The binder covers a surface of a Strongyloidea guanylate cyclase made of an exposed β-strand, a helix alongside it, and part of the long N-terminal helix. Everything here, structures and changes in binding alike, is computed rather than measured.

Target sequence: MDHMFNMLEDYTTTLELDVEERTKELQEEKKKADVLLCRMLPRQVAERLKLGQSVEPESFDSVTVFFSDVVKFTQLAARCTAFQVVNLLNDLYNGFDAIIEEHSVYKVESIGDGYLCVSGLPIRNGFTHIKEIAELSLTFRDFVDLFKIAPLPSERVQLRIGINTGVLIWCFLGAGCCGARLKFS

Starting minibinder sequence: DLRRVIREIIDLAEDLYEENGGSVSFTLELDPDDIFIYIEVKDDDGDKVVVVYVLDDDDIIIRRV

The binder's first strand pairs with the target strand through backbone hydrogen bonds to I161, I163 and T165. Its helix lies against target F127, I130, K131, A134 and L138, with salt bridges to K131, E135 and D142, while F36 on its second strand rests on target R22 and L26. Each design is made from the best so far, called the reference, which is initially the starting sequence.

## Design 1: F26N/Y53H

Built from the reference, F26N/Y53H is predicted to be a far weaker binder. In the reference, binder F26 projects from the first strand onto target I130, A134 and I163, while Y53 on the third strand only grazes target V19. The variant has no reliable docked structure to inspect. Putting a polar amide on that hydrophobic patch is the likelier cause, though Y53H may contribute.

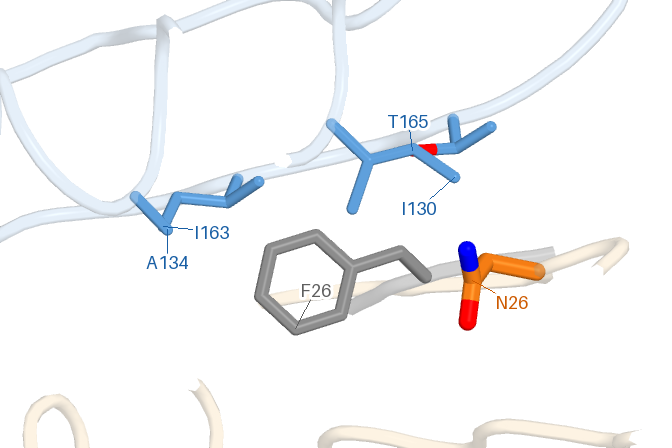
F26N near target I130, A134, I163 and T165, with the old side chain gray, the new one orange and target residues blue. Each close-up shows one of several predicted models, with close polar atoms joined by dashes; the text follows the consensus of the predictions, so the two can differ.

## Design 2: E14D/Y17F

The predicted affinity of E14D/Y17F is lower than that of the reference. On the binder helix, D14 keeps the glutamate's contacts with target F127 and K131, including the salt bridge, and F17 meets F127 as the tyrosine does. Elsewhere, binder E29 comes close to target E25. That may be repulsive, but the contacts at the mutated positions do not explain the loss.

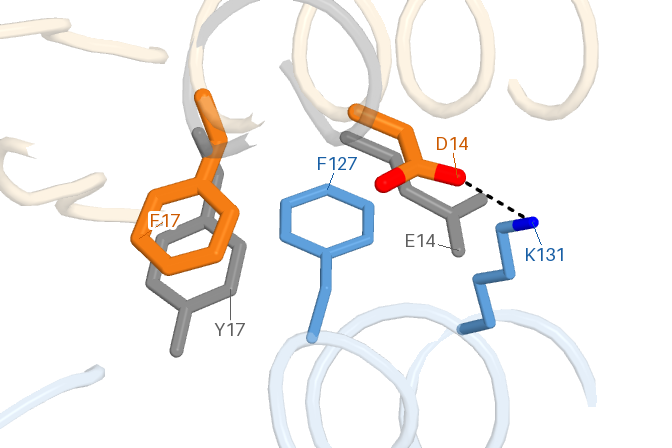
E14D/Y17F beside target F127 and K131.

## Design 3: L28Y/E29M

For L28Y/E29M, the predicted outcome is a large loss of affinity. Binder L28 sits in the middle of the paired strand, lying against target I163 and hydrogen bonding to its backbone; binder E29 only brushes target I161. The variant cannot be placed on the target with confidence. A rigid tyrosine ring may be too bulky here, although the two mutations cannot be separated.

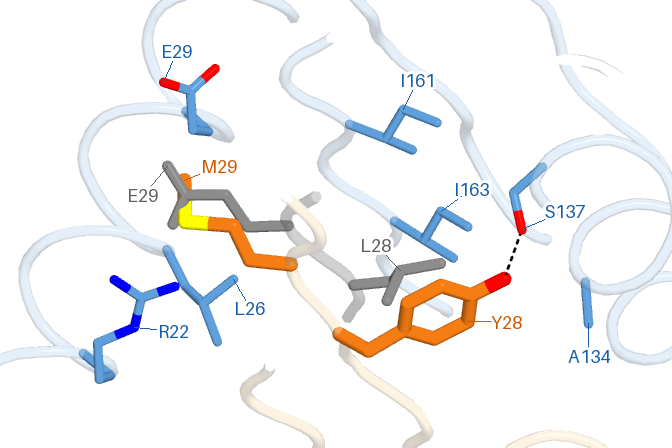
L28Y/E29M among target residues including S137, I161 and I163.

## Design 4: I10V/A13M/F26S

The modelled interaction between the target and I10V/A13M/F26S suffers badly. All three binder positions face one hydrophobic area: I10 touches target F127, I130, K131 and A134, A13 touches F127, and F26 covers the adjoining patch. No dependable complex emerges. Valine and serine remove nonpolar surface while methionine adds bulk at a close contact, so any of them could be responsible.

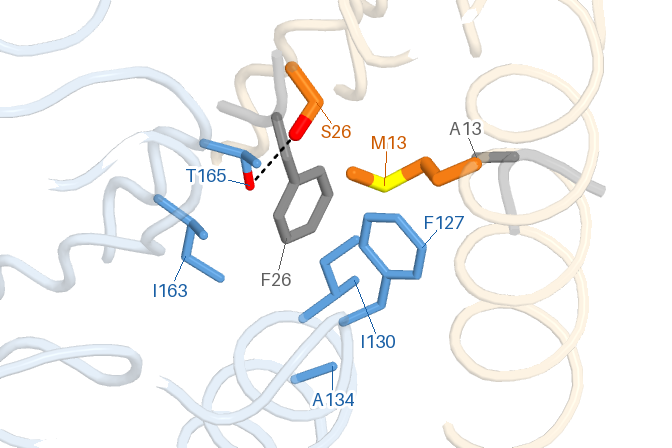
F26S and A13M with target F127, I130, A134, I163 and T165.

## Design 5: F26H/D59Y

F26H/D59Y greatly weakens predicted affinity, and its position on the target is uncertain. Binder D59 lies in a loop with no persistent target contact, which points suspicion at position 26. Histidine keeps a flat ring, but its nitrogens need hydrogen-bond partners that the side chains of target I130, A134 and I163 cannot supply. Ring shape alone seems insufficient.

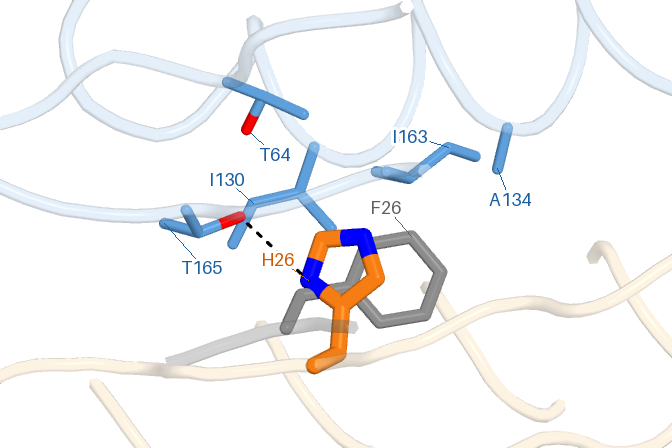
F26H near target T64, I130, A134, I163 and T165.

## Design 6: D1S/L28M

Made from the reference, D1S/L28M is predicted to be the stronger binder. Neither residue at binder position 1 holds a contact with the target. M28 retains the leucine's backbone bond and side-chain contact with target I163. An unbranched, flexible methionine may fit there more comfortably, but the contacts show no difference and D1S is not excluded. This design becomes the reference.

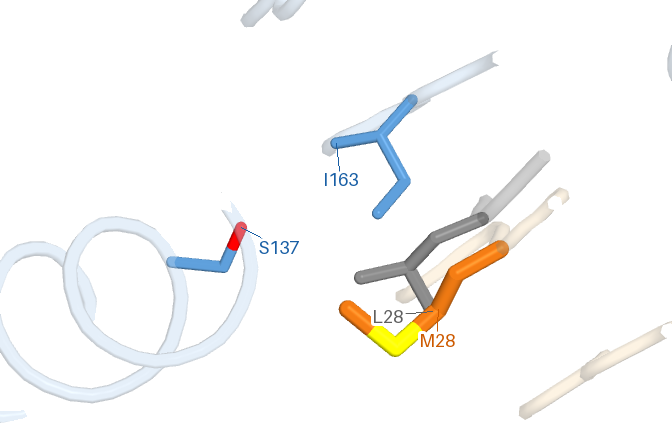
L28M beside target S137 and I163.

## Design 7: T27N/I61Y

The computed affinity of T27N/I61Y is about the same as the reference's. Binder N27 keeps the hydrogen bond to target N164 but loses the threonine's contact with target L26. Y61, on the fourth strand, stays against target L15 and adds a hydrogen bond to target Y11. Binder E29 gains a salt bridge with target R22, while binder V24 leaves target F127 and I130. Gains and losses may cancel, and the reference stands.

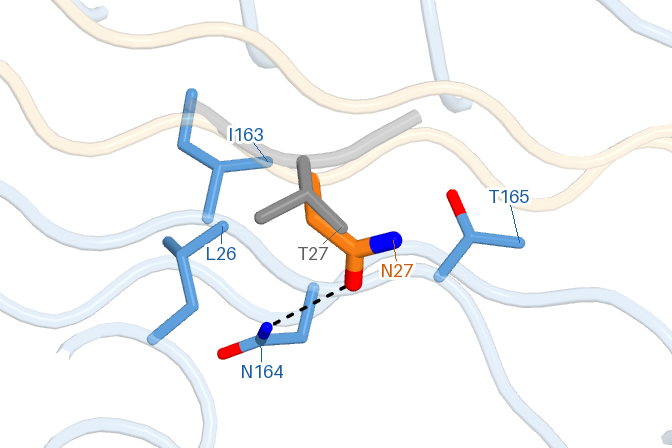
T27N with target L26, I163, N164 and T165.

## Design 8: I6F/Y17W

With I6F/Y17W, the prediction is a loss of affinity. Both larger side chains on the binder helix reach further: F6 adds target A134 to the isoleucine's contact with L138, and W17 adds target G126 to the tyrosine's contact with F127. The extra contacts do not account for the decline. Possibly the bigger rings seat the helix less well.

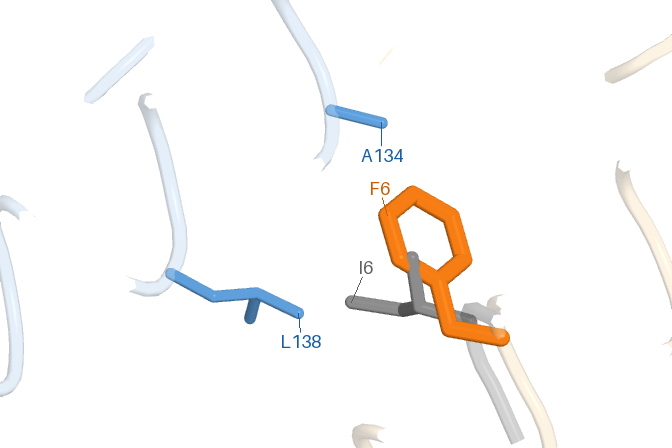
I6F against target A134 and L138.

## Design 9: A13D/F36A

The interaction with A13D/F36A is predicted to suffer severely, and no convincing bound arrangement is found. A13D puts a carboxylate where the binder helix meets the ring of target F127, a costly place to shed water. F36A removes the ring that lies across target R22 and L26. Either change could plausibly undo the interface.

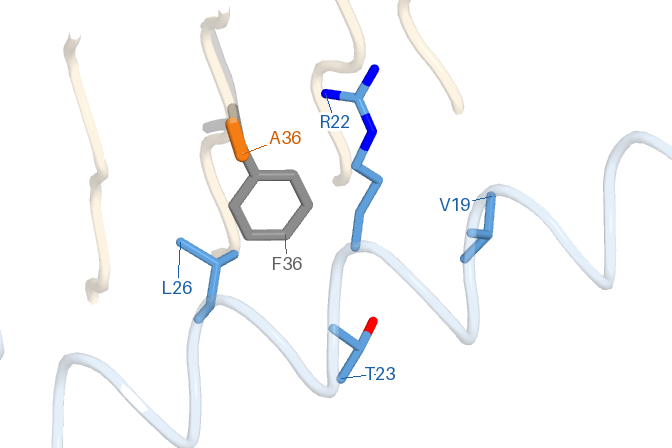
F36A facing target V19, R22, T23 and L26.

## Design 10: E14I/F36Y

E14I/F36Y sharply reduces predicted affinity. Binder I14 still touches target F127 but loses both the packing and the salt bridge with K131, although binder D11 now pairs with that lysine. Binder I10 also loses F127. Y36 keeps target R22 and L26, adds V19 and hydrogen bonds to T23. The damage therefore seems to lie along the binder helix, though a cost from the new hydroxyl remains possible.

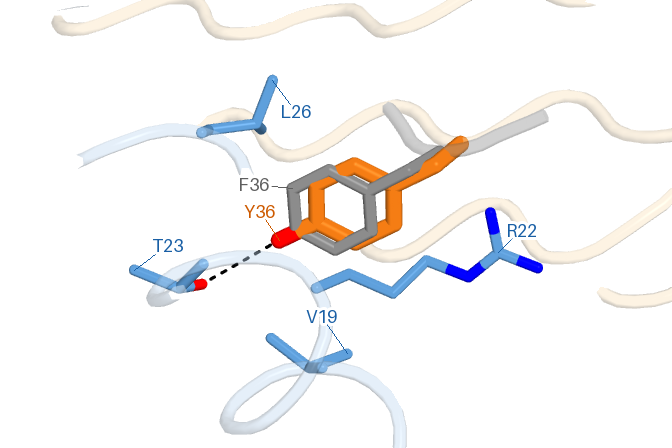
F36Y against target V19, R22, T23 and L26.

## Design 11: F26V/F36L

Derived from the reference, F26V/F36L is expected to be the weaker binder. Binder V26 preserves the backbone bonds to target T165 and packs against it, but no longer reaches I130, A134 or I163. L36 keeps the phenylalanine's contacts with target R22 and L26. Valine appears to suit the strand while being too short to cover the hydrophobic patch.

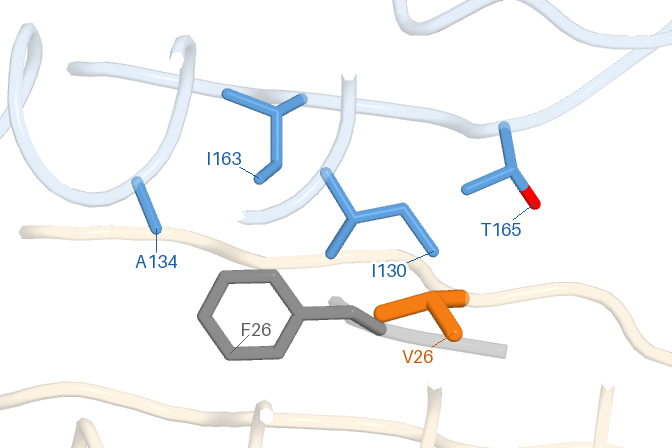
F26V near target I130, A134, I163 and T165.

## Design 12: F26M/T27N/E40D

The predicted affinity of F26M/T27N/E40D is higher than that of the reference. Binder M26 reaches target I130 and A134 and keeps the T165 backbone bonds, although it gives up I163. N27 again retains target N164 and loses L26, and position 40 has no lasting contact before or after. Binder E29 also moves clear of the like-charged target E29.

Methionine offers the nonpolar reach that valine lacks, with more flexibility than phenylalanine. That is a plausible source of the gain, but it is not isolated. All three mutations enter the reference.

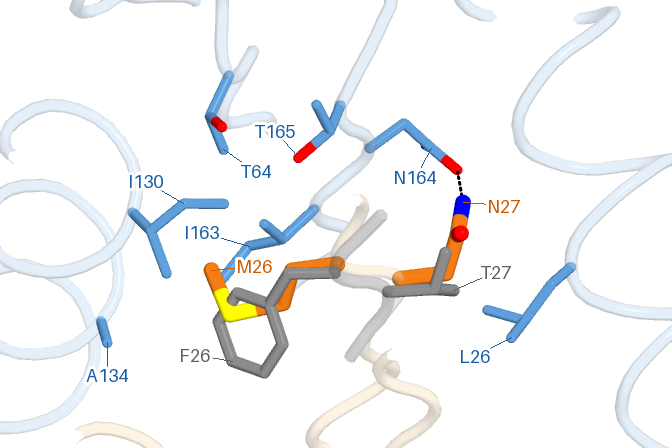
F26M/T27N with target residues including I130, A134, N164 and T165.

## Design 13: A13I/M28L

For A13I/M28L, a large loss of affinity is predicted. Binder I13 loses the alanine's contact with target F127 and only skims I130, and the salt bridge from binder R7 to target E135 disappears. Restoring L28 leaves the contacts with target I163 as they are. The branched isoleucine may displace the helix, and the reversion may also give back the gain of design 6.

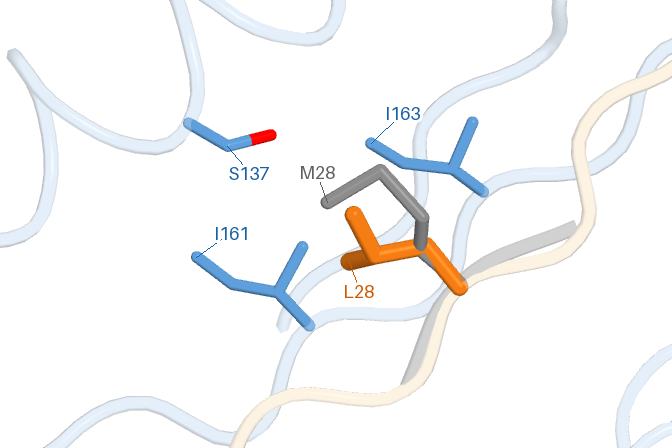
M28L beside target S137, I161 and I163.

## Design 14: E29H/D31E

The modelled interaction between the target and E29H/D31E benefits. At binder position 29, histidine trades the glutamate's salt bridge with target R22 for a hydrogen bond to target E29 and packing against that residue and R160. E31, one methylene longer than aspartate, adds a salt bridge to its existing contact with R160. Binder L30 gains packing on target I161 and L2 on R141, while P32 leaves V71. Better matching of polar partners along the strand probably helps, and both mutations are carried forward.

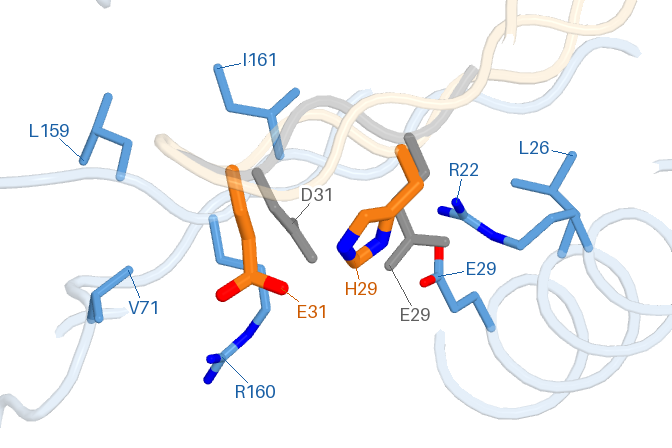
E29H/D31E among target residues including R22, E29 and R160.

## Design 15: I10L/S25T

I10L/S25T lowers predicted affinity. In the reference, binder I10 touches target K131 and A134, whereas leucine keeps only A134. On the first strand, T25 makes scant contact with target T165, where serine packs against it. The recently acquired contacts of binder L2 and L30 also vanish. These small changes of shape seem to loosen the fit, despite new contacts with the target's N-terminal helix.

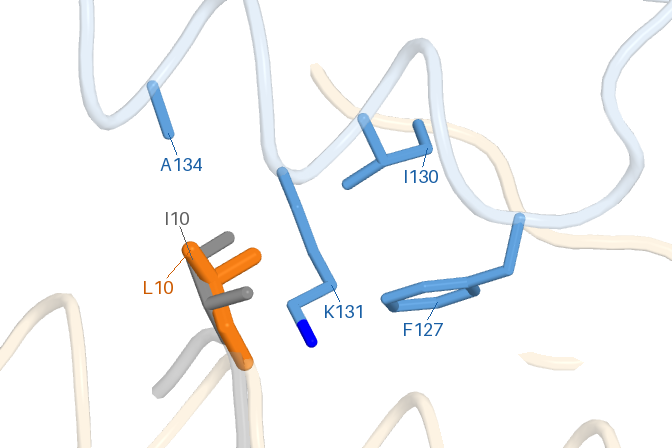
I10L near target F127, I130, K131 and A134.

## Design 16: R3P/I10L/P32G

Built on the reference, R3P/I10L/P32G is predicted to bind more weakly. Binder P3 still touches target L138 but cannot replace the arginine's salt bridge with D142. L10 here contacts target I130, K131 and A134, so leucine does not necessarily lose packing. In the binder loop, G32 exchanges the proline's contact with target Q158 for a backbone hydrogen bond to R141. The missing charge pair and a more flexible loop are both reasonable suspects.

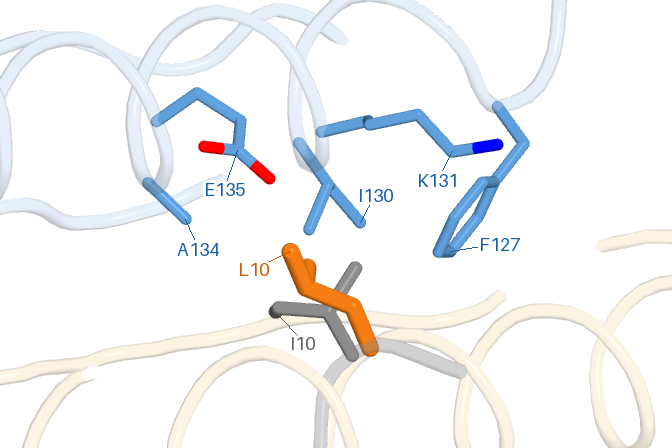
I10L with target F127, I130, K131, A134 and E135.

## Design 17: V24P/S25T/P32G

The computed affinity of V24P/S25T/P32G is far lower than the reference's. Binder P24 keeps target F127 and I130, T25 keeps T165, and G32 has only glancing contacts with R141, Q158 and L159 in place of the proline's packing on Q158. Binder A13 loses target F127, and E14 loses its packing on K131. Proline lacks a backbone NH and may distort the first strand, though the contacts alone hardly explain so large a drop.

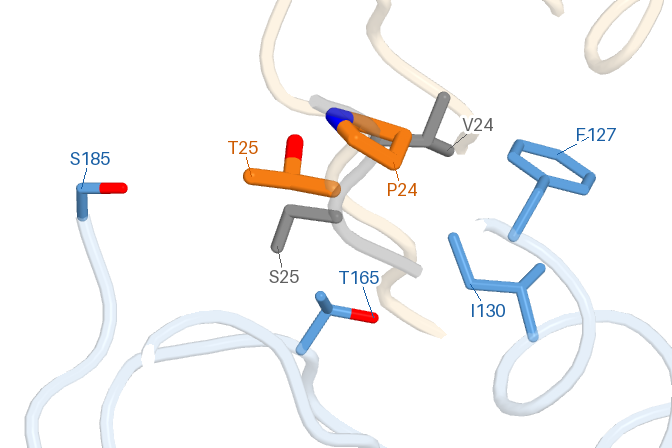
V24P/S25T near target F127, I130, T165 and S185.

## The final design

The best is design 14, which carries D1S/F26M/T27N/L28M/E29H/D31E/E40D. It is predicted to bind far better than the starting sequence, with a confidently modelled interface.

Final sequence: SLRRVIREIIDLAEDLYEENGGSVSMNMHLEPDDIFIYIDVKDDDGDKVVVVYVLDDDDIIIRRV

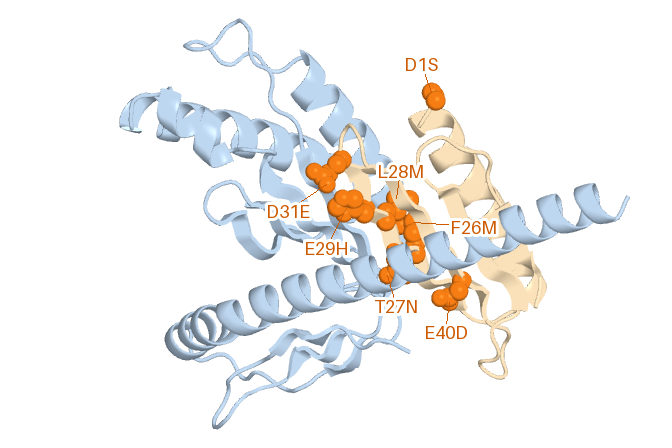
The final complex, with the target pale blue, the binder pale orange and the side chains that differ from the start as orange spheres.

## What the target wants

The predictions favor a binder strand whose backbone at positions 26, 28 and 30 pairs with target T165, I163 and I161. Position 26 appears to need a nonpolar side chain long enough to reach target I130 and A134, and position 28 a flexible hydrophobic one against I163; the best design has methionine at both. Between them and beyond, polar partners suit the target: asparagine at 27 for N164, histidine at 29 for E29, and glutamate at 31 for R160.

On the binder helix, they favor isoleucine at 6 and 10, a small alanine at 13 against target F127, and R3, R7 and E14 opposite target D142, E135 and K131. Binder F36 supplies cover for target R22 and L26.

The changes to avoid are polar or short residues at 26, tyrosine at 28, larger or charged residues at 13, proline at 24, glycine at 32, and removal of the helix's salt bridges. Every design combines mutations, so each of these preferences remains an inference.